The target is a cupin domain from Actinomycetes: MRHFVSESAESYVVGEVDVARWEQFGLGDVMPFNAMWYTVPPGVSSPRDCHPELELSVVISGTAAVETGGTITEVAKGSCFLLDSEEAHVIHNRSTDEPVMVFTTYWMPLGSTPDAVVAGEGTR

The starting binder is a nanobody (VHH): EVQLLESGGGLVQPGGSLRLSCAASGRYVSSYYMGWFRQAPGKGREFVATISWNGDSTYYGDSVKGRFTISRDNSKNTAYLQMNSLRAEDTAVYYCAANRPPFSLPDNPKGFEYWGQGTQVTVSS

Predicted starting complex, target first:
């Protein structure tokens, strides 16, 4: 069993969002997907993002206001959201005093494995 | 891991041109933002240019807009920086960098996880 703690993880700022990517833990040989923690400070919105990776996220604390397709959906603590491939999005924190922390897994769409061989193998 | 290898640096006269290349290898490199930063002696890394994974978005530092062009060829996993109208101020070590989505901040070095070793560009008369 391996144990990971977000408070001690190395992070960097993108826009005003703190991002701690799980690549720092060297799990590429056992995890067929990527992961990160990110924290959106009170009153902050993430940069607008659009990429081929799908994202499955769970809100760890606070409430994320997820903007996609001209619609904003509030996702409370303990709830999840899925962003499809190339779905442009912004993560808003509308709270004045509480940060939003999210755990996200992300991966390339099936059938788009260009350089790395991960074909057909599931998680063990 | 992702590895980045720059080439194409050298000595050039003011007003001249150079083309830098950055060959990327590793898992999922075709989904990365790729870009260049530069560092003159005694200075921090300055944003030069970044291109999105599919090439649809390009970003340029104010000091290079109109003179430099970034492009990529995903069949070769290679990004290119065409540098025209070079000036003495462009003298620096140029670093290729790769930034993995999500949270692709295209113009901040702290958002880039992978870096090449750098290639020297010297503009002198």
């Amino acid at each position: 069993m391996r144990h990971f703690v977000s408070e001690s993880a190395e992070s960097y700022v993108v826009g005003e969002v703190d991002v701690a990517r799980w690549e720092q833990f060297g799990l590429g040989d056992v995890m067929p997907f990527n992961a990160m923690w990110y924290t959106v400070p009170p009153g902050v919105s993430s940069p607008r993002d659009c990429h081929p990776e799908l994202e499955l996220s769970v809100v760890i604390s606070g409430t994320a206001a997820v903007e996609t397709g001209g619609t904003i959906t509030e996702v409370a603590k303990g709830s999840c959201f899925l962003l499809d491939s190339e779905e442009a999005h912004v993560i808003h924190n509308r709270s004045t005093d509480e940060p939003v922390m999210v755990f996200t897994t992300y991966w390339m769409p099936l059938g788009s494995t260009p350089d790395a061989v991960v074909a057909g193998e599931g998680t063990r | 891991e992702v590895q980045l290898l720059e080439s194409g640096g050298g000595l050039v006269q003011p007003g001249g041109s150079l083309r830098l290349s950055c060959a990327a290898s590793g898992r999922y490199v075709s989904s990365y933002y790729m870009g260049w930063f530069r560092q003159a002696p005694g200075k921090g890394r300055e944003f030069v240019a970044t291109i999105s994974w599919n090439g649809d978005s390009t970003y340029y530092g104010d000091s290079v807009k109109g003179r430099f062009t970034i492009s990529r060829d995903n069949s070769k996993n290679t990004a290119y920086l065409q540098m025209n109208s070079l000036r003495a101020e462009d003298t620096a070590v140029y670093y290729c960098a790769a930034n993995r989505p999500p949270f692709s901040l295209p113009d901040n070095p702290k958002g880039f996880e992978y870096w090449g070793q750098g290639t020297q560009v010297t503009v002198s008369s």

The site lies mostly on the target's strands, with hydrophobic residues such as V14, V17, V19 and M36, aromatics such as Y12 and Y106, and charges such as R21 and D49. Loops add R48, E53, E86 and D115. Numbering is sequential along each chain, not by an antibody scheme.

All structures and outcomes here come from computer prediction, with nothing measured in an assay. Each mutant is compared with the template, the best design so far. At first this is the starting nanobody, which the model cannot place reliably on the target.

## Position 102

What does P102Y do in CDR3, where the proline has no known contacts? The mutant is predicted to bind worse. Its placement is also uncertain, so contacts offer no explanation, and the template stays.

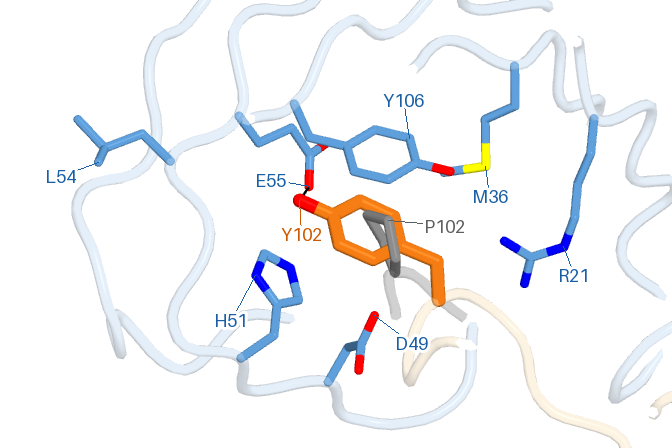
P102Y near target R21, M36, H51 and Y106, with the old side chain gray, the new one orange and target residues blue. Dashes in these pictures mark polar contacts in a single prediction; the text follows the consensus of the predictions, so the two can differ.

## Positions 29 and 31

Neither V29 nor S31 in CDR1 has a defined partner yet, so how do V29F and S31D fare together? Predicted binding is worse, and the pair is dropped. No reliable pose emerges to show whether the ring or the charge is responsible.

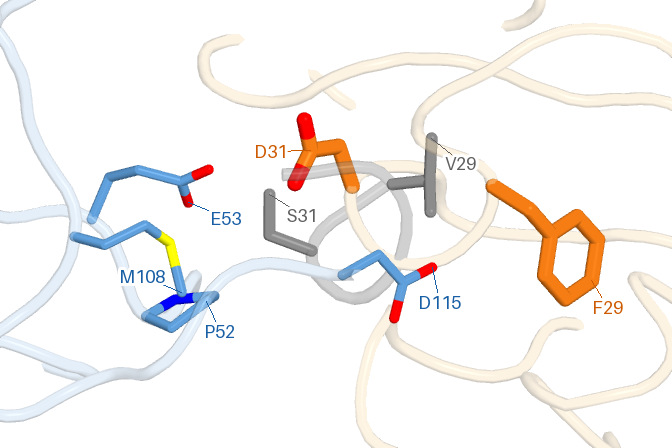
V29F and S31D near target P52, E53, M108 and D115.

## Positions 101 and 105

What if P101Y and L105F put aromatic rings at two CDR3 positions with no established contacts? This mutant is predicted to bind worse and is set aside. The binder remains unsettled, leaving the cause unknown.

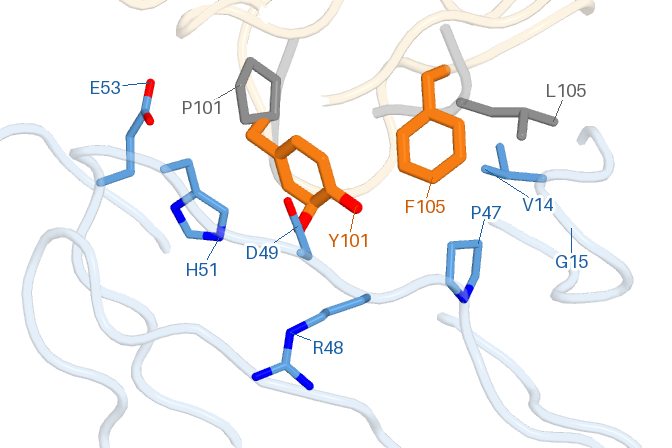
P101Y and L105F near target V14, R48, D49, H51 and E53.

## Positions 27 and 29

How does CDR1 respond to R27K and V29Y, again with no known partners to lose? Predicted binding is about the same, so the template stays. K27 grazes target D115, while Y29 rests against it and hydrogen-bonds to it through the backbone. These contacts bring no clear benefit.

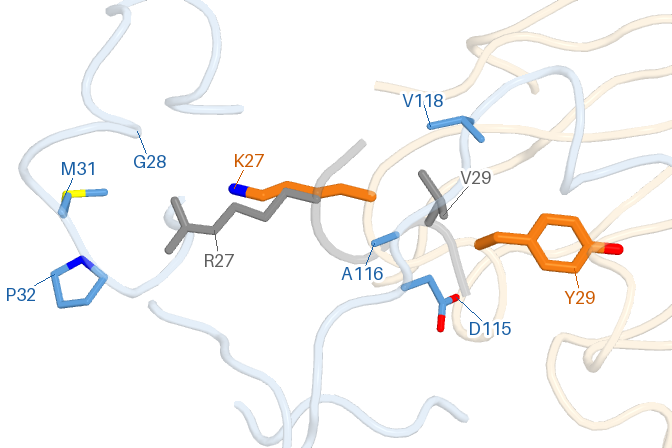
R27K and V29Y near target M31, P32, D115 and V118.

## Position 28

Does Y28H matter, exchanging a CDR1 tyrosine with no defined contacts for a smaller ring? The prediction hardly moves, and Y28 is retained. With neither version reliably docked, this says little about the position.

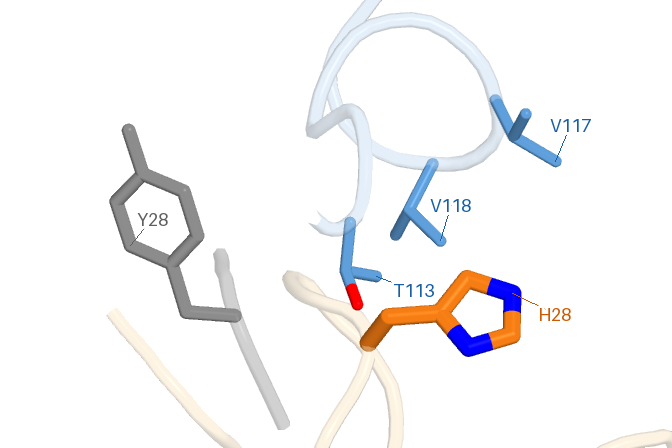
Y28H near target T113, V117 and V118, with the old binder laid onto the new pose.

## Positions 31 and 104

What happens when S31D in CDR1 and S104R in CDR3 give charges to two serines with no known partners? The mutant is predicted to bind worse and is discarded. Its position on the target stays uncertain, and the two effects cannot be separated.

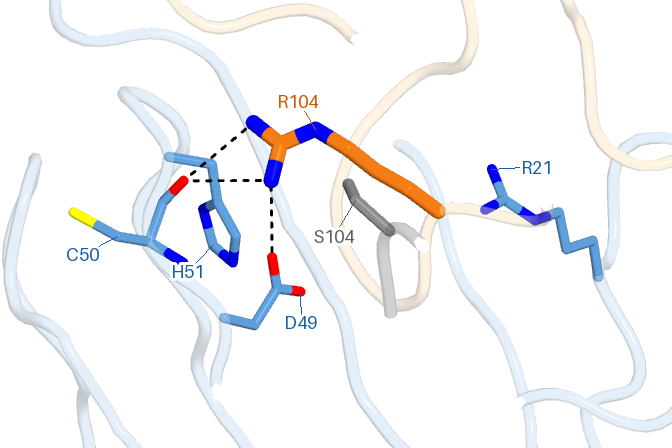
S104R near target R21, D49, C50 and H51.

## Positions 104, 111 and 113

What comes of S104A, G111H and E113Q, at three CDR3 positions without established contacts? The mutant is predicted to bind far better and becomes the template. The binder now has a defined pose: H111 lies against target Y12, A104 brushes Y12 and R21, and Q113 grazes D115.

Histidine offers a ring where glycine had no side chain, and removing E113's charge may ease the approach to acidic D115. No substitution can be credited alone.

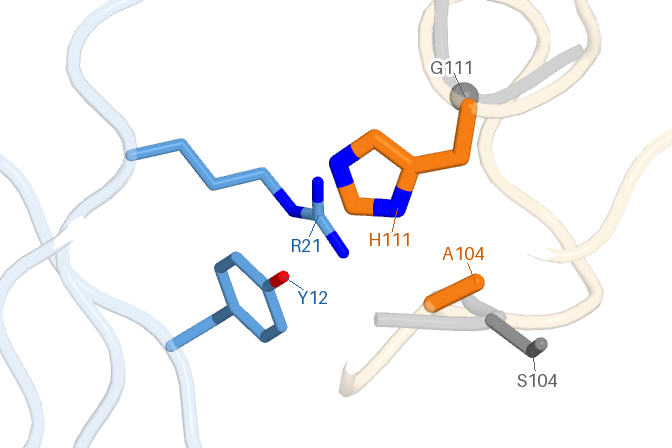
G111H and S104A beside target Y12 and R21, with the old binder laid onto the new pose.

## Positions 54 and 101

N54 in CDR2 has no lasting contact, while P101 in CDR3 leans on target R21. What do N54D and P101G do? Predicted binding is better, and both are carried forward.

G101 makes a backbone hydrogen bond to target E53, binder S31 comes to rest on target E86, and D54 remains without a steady partner. Glycine has flexibility and a backbone NH that proline lacks, which may explain the gain, although D54 could contribute.

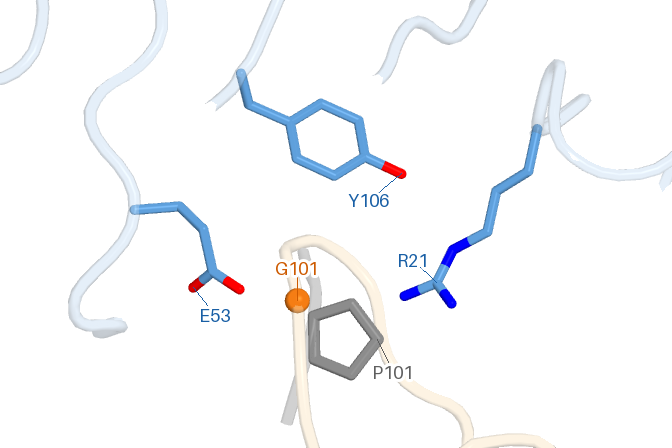
P101G beside target R21, E53 and Y106.

## Positions 102 and 113

In CDR3, P102 nestles against target M36, H51, E55 and Y106, its backbone hydrogen-bonded to R21, while Q113 touches nothing consistently. How do P102W and Q113L fare? The mutant is predicted to bind far worse and is dropped.

W102 still meets target H51 and Y106 and forms hydrogen bonds to D49 and E53, while L113 skims D115. However, the bonds from binder G101 to target E53 and from binder F103 to target D49 disappear. A large ring at 102 may displace the loop, which would also fit P102Y, though L113's share is unknown.

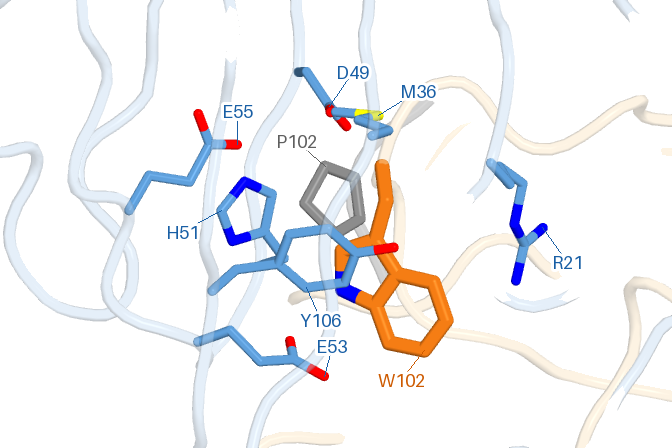
P102W among target R21, M36, D49, H51, E53 and Y106.

## Positions 53, 100 and 111

W53 in CDR2 covers target R48, D49 and C50. In CDR3, R100's backbone bonds to target R21, and H111 rests on Y12. What follows from W53I, R100W and H111E? Predicted binding is far worse, so the template stands. The defined pose is lost, plausibly because several supports change at once.

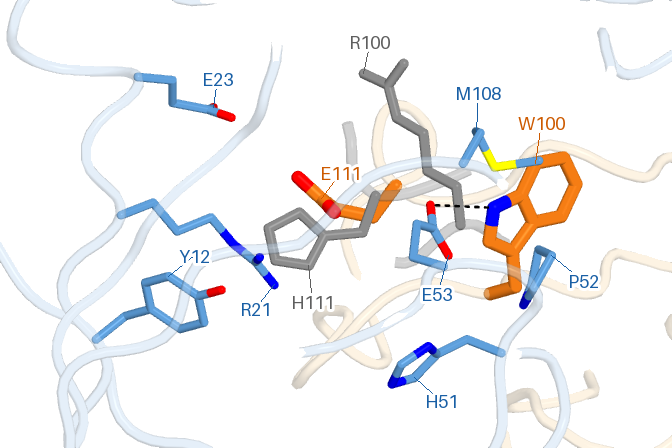
R100W and H111E near target Y12, R21, P52, E53 and M108.

## Position 31

S31 in CDR1 sits against target E86, so what does the opposite charge of S31K do? This mutant is predicted to bind far worse, and serine stays.

K31 does form a salt bridge with target E86 and also touches P52. But binder Y28 loses E86, and binder W53 loses target R48. The long side chain probably disrupts its neighbors' packing. Both mutants containing S31D also ranked lower, consistent with a preference for a small, neutral residue.

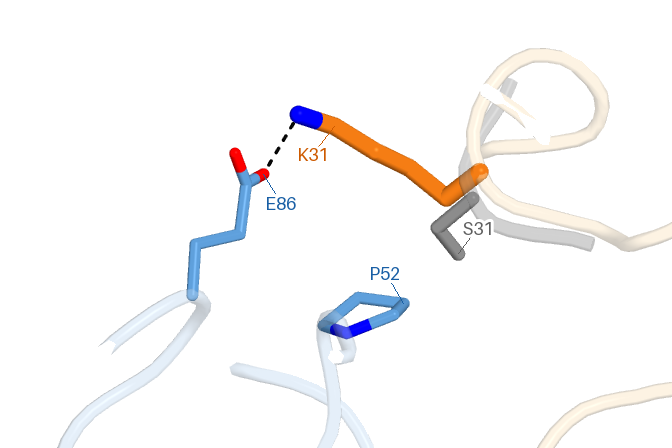
S31K beside target P52 and E86, with the old binder laid onto the new pose.

## Position 28 again

Y28 in CDR1 now spreads over target P52, E86, M108 and P109. What is the effect of Y28I? The prediction is for worse binding, and tyrosine is kept.

I28 finds no stable partner, and the binder shifts. Its V29 moves onto target E86 and its S31 onto C50, while W53 leaves R48 and D49. A flat ring seems to span this patch better than a short, branched chain. Y28H, which made little difference, kept a ring but was tried before the pose settled.

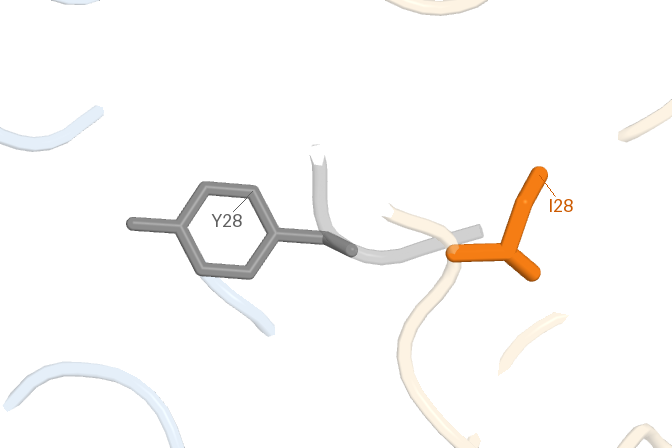
Y28I, with the old binder laid onto the new pose and no target residue close enough to draw.

## Position 103

F103 in CDR3 contacts target V14, V17, V19, M36, Y38 and S46, with backbone hydrogen bonds to Y12 and D49. How does F103V compare? It is predicted to bind worse, so F103 remains. Valine preserves the backbone bonds, but its side chain reaches only target V19 and M36. It likely leaves this hydrophobic pocket underfilled.

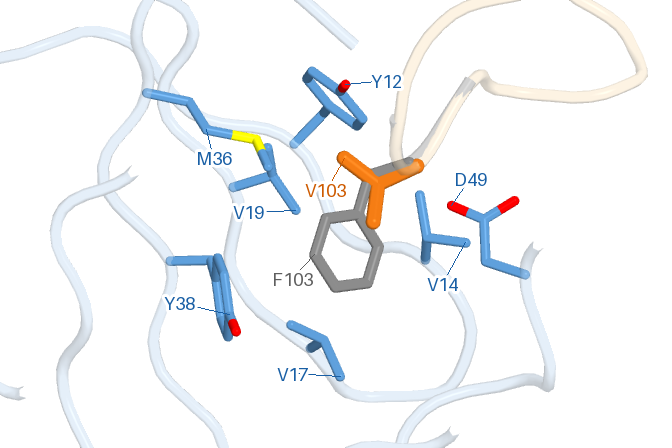
F103V among target Y12, V14, V17, V19, M36, Y38 and D49.

## Position 53

What does W53V do on its own, replacing the CDR2 ring that lies along target R48, D49 and C50? Predicted binding is far worse, and the mutant is rejected.

V53 holds no lasting contact, the pose moves, and binder Y28 and S31 both leave target E86. Tryptophan's broad face probably anchors this side of the interface, which also fits the decline of the mutant containing W53I.

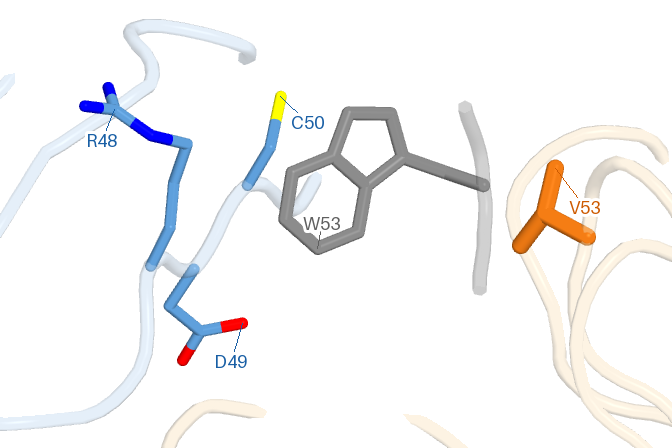
W53V beside target R48, D49 and C50.

## Position 104

A104 in CDR3 only brushes target R21, so what does A104E change? Predicted binding stays about level, and alanine is retained. E104 forms a salt bridge with R21, and binder R100 gains contact with target P52. The cost of stripping water from the charges may offset their attraction.

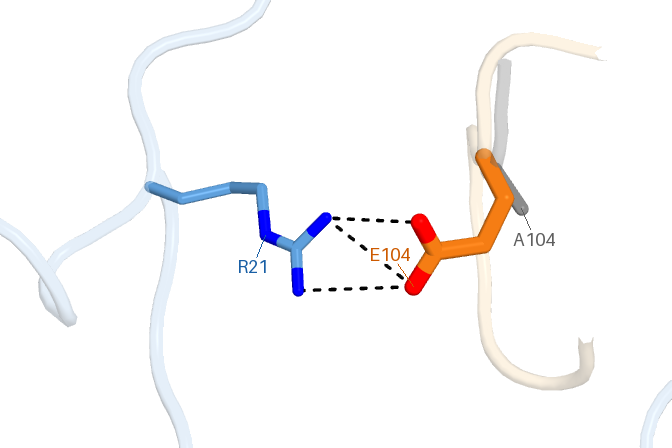
A104E beside target R21.

## Position 99

N99 in CDR3 has no consistent target partner. What happens when N99Q lengthens it by one carbon? The mutant is predicted to bind better and becomes the template.

Q99 itself just grazes target R21. Elsewhere, binder S31 meets target C50, while binder W53 reaches A88 and hydrogen-bonds to the backbone of R48. Binder P102 and F103 give up target E55 and S46, respectively. The benefit may be indirect, through a small adjustment of the loops.

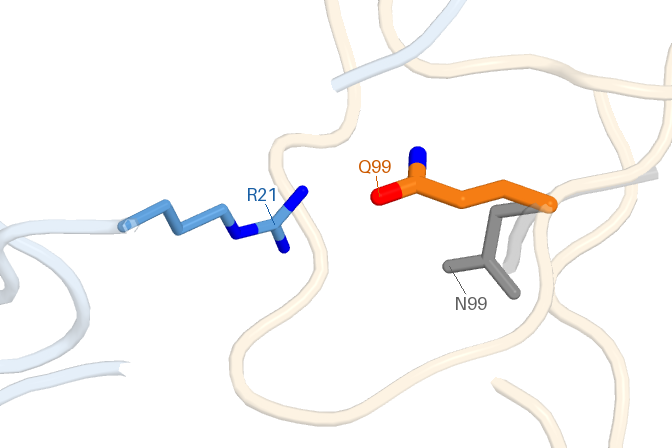
N99Q beside target R21.

## What this target wants

The best design overall carries N54D, N99Q, P101G, S104A, G111H and E113Q. It has a confidently modelled interface and is predicted to bind far better than the start.

Its sequence is: EVQLLESGGGLVQPGGSLRLSCAASGRYVSSYYMGWFRQAPGKGREFVATISWDGDSTYYGDSVKGRFTISRDNSKNTAYLQMNSLRAEDTAVYYCAAQRGPFALPDNPKHFQYWGQGTQVTVSS

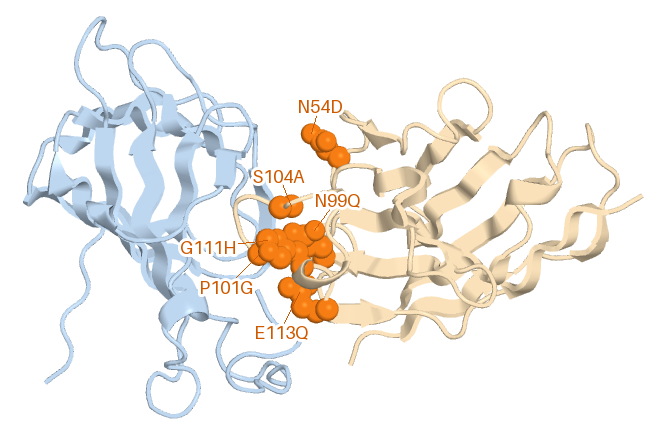
The final complex, with the target pale blue, the binder pale orange and side chains that differ from the start as orange spheres.

The predictions favor aromatic anchors on the binder: F103 in the pocket of target V14, V17, V19, M36 and Y38, W53 along R48 to C50, and Y28 across P52, E86, M108 and P109. Smaller aliphatic replacements weaken predicted binding at each.

Between them, the models favor compact residues: a neutral S31 beside target E86, G101 with its backbone bonded to E53, and P102 against M36, H51 and Y106. Glutamine is preferred to asparagine at 99. Binder R100 forms salt bridges with target E53 and D115, and H111 rests on Y12, although neither was tested alone, nor was G101.

The predictions argue against bulk at 31 or 102, and against adding a charge merely because an opposite one is nearby. Here, new salt bridges count for less than keeping the aromatic anchors and the CDR3 backbone in place.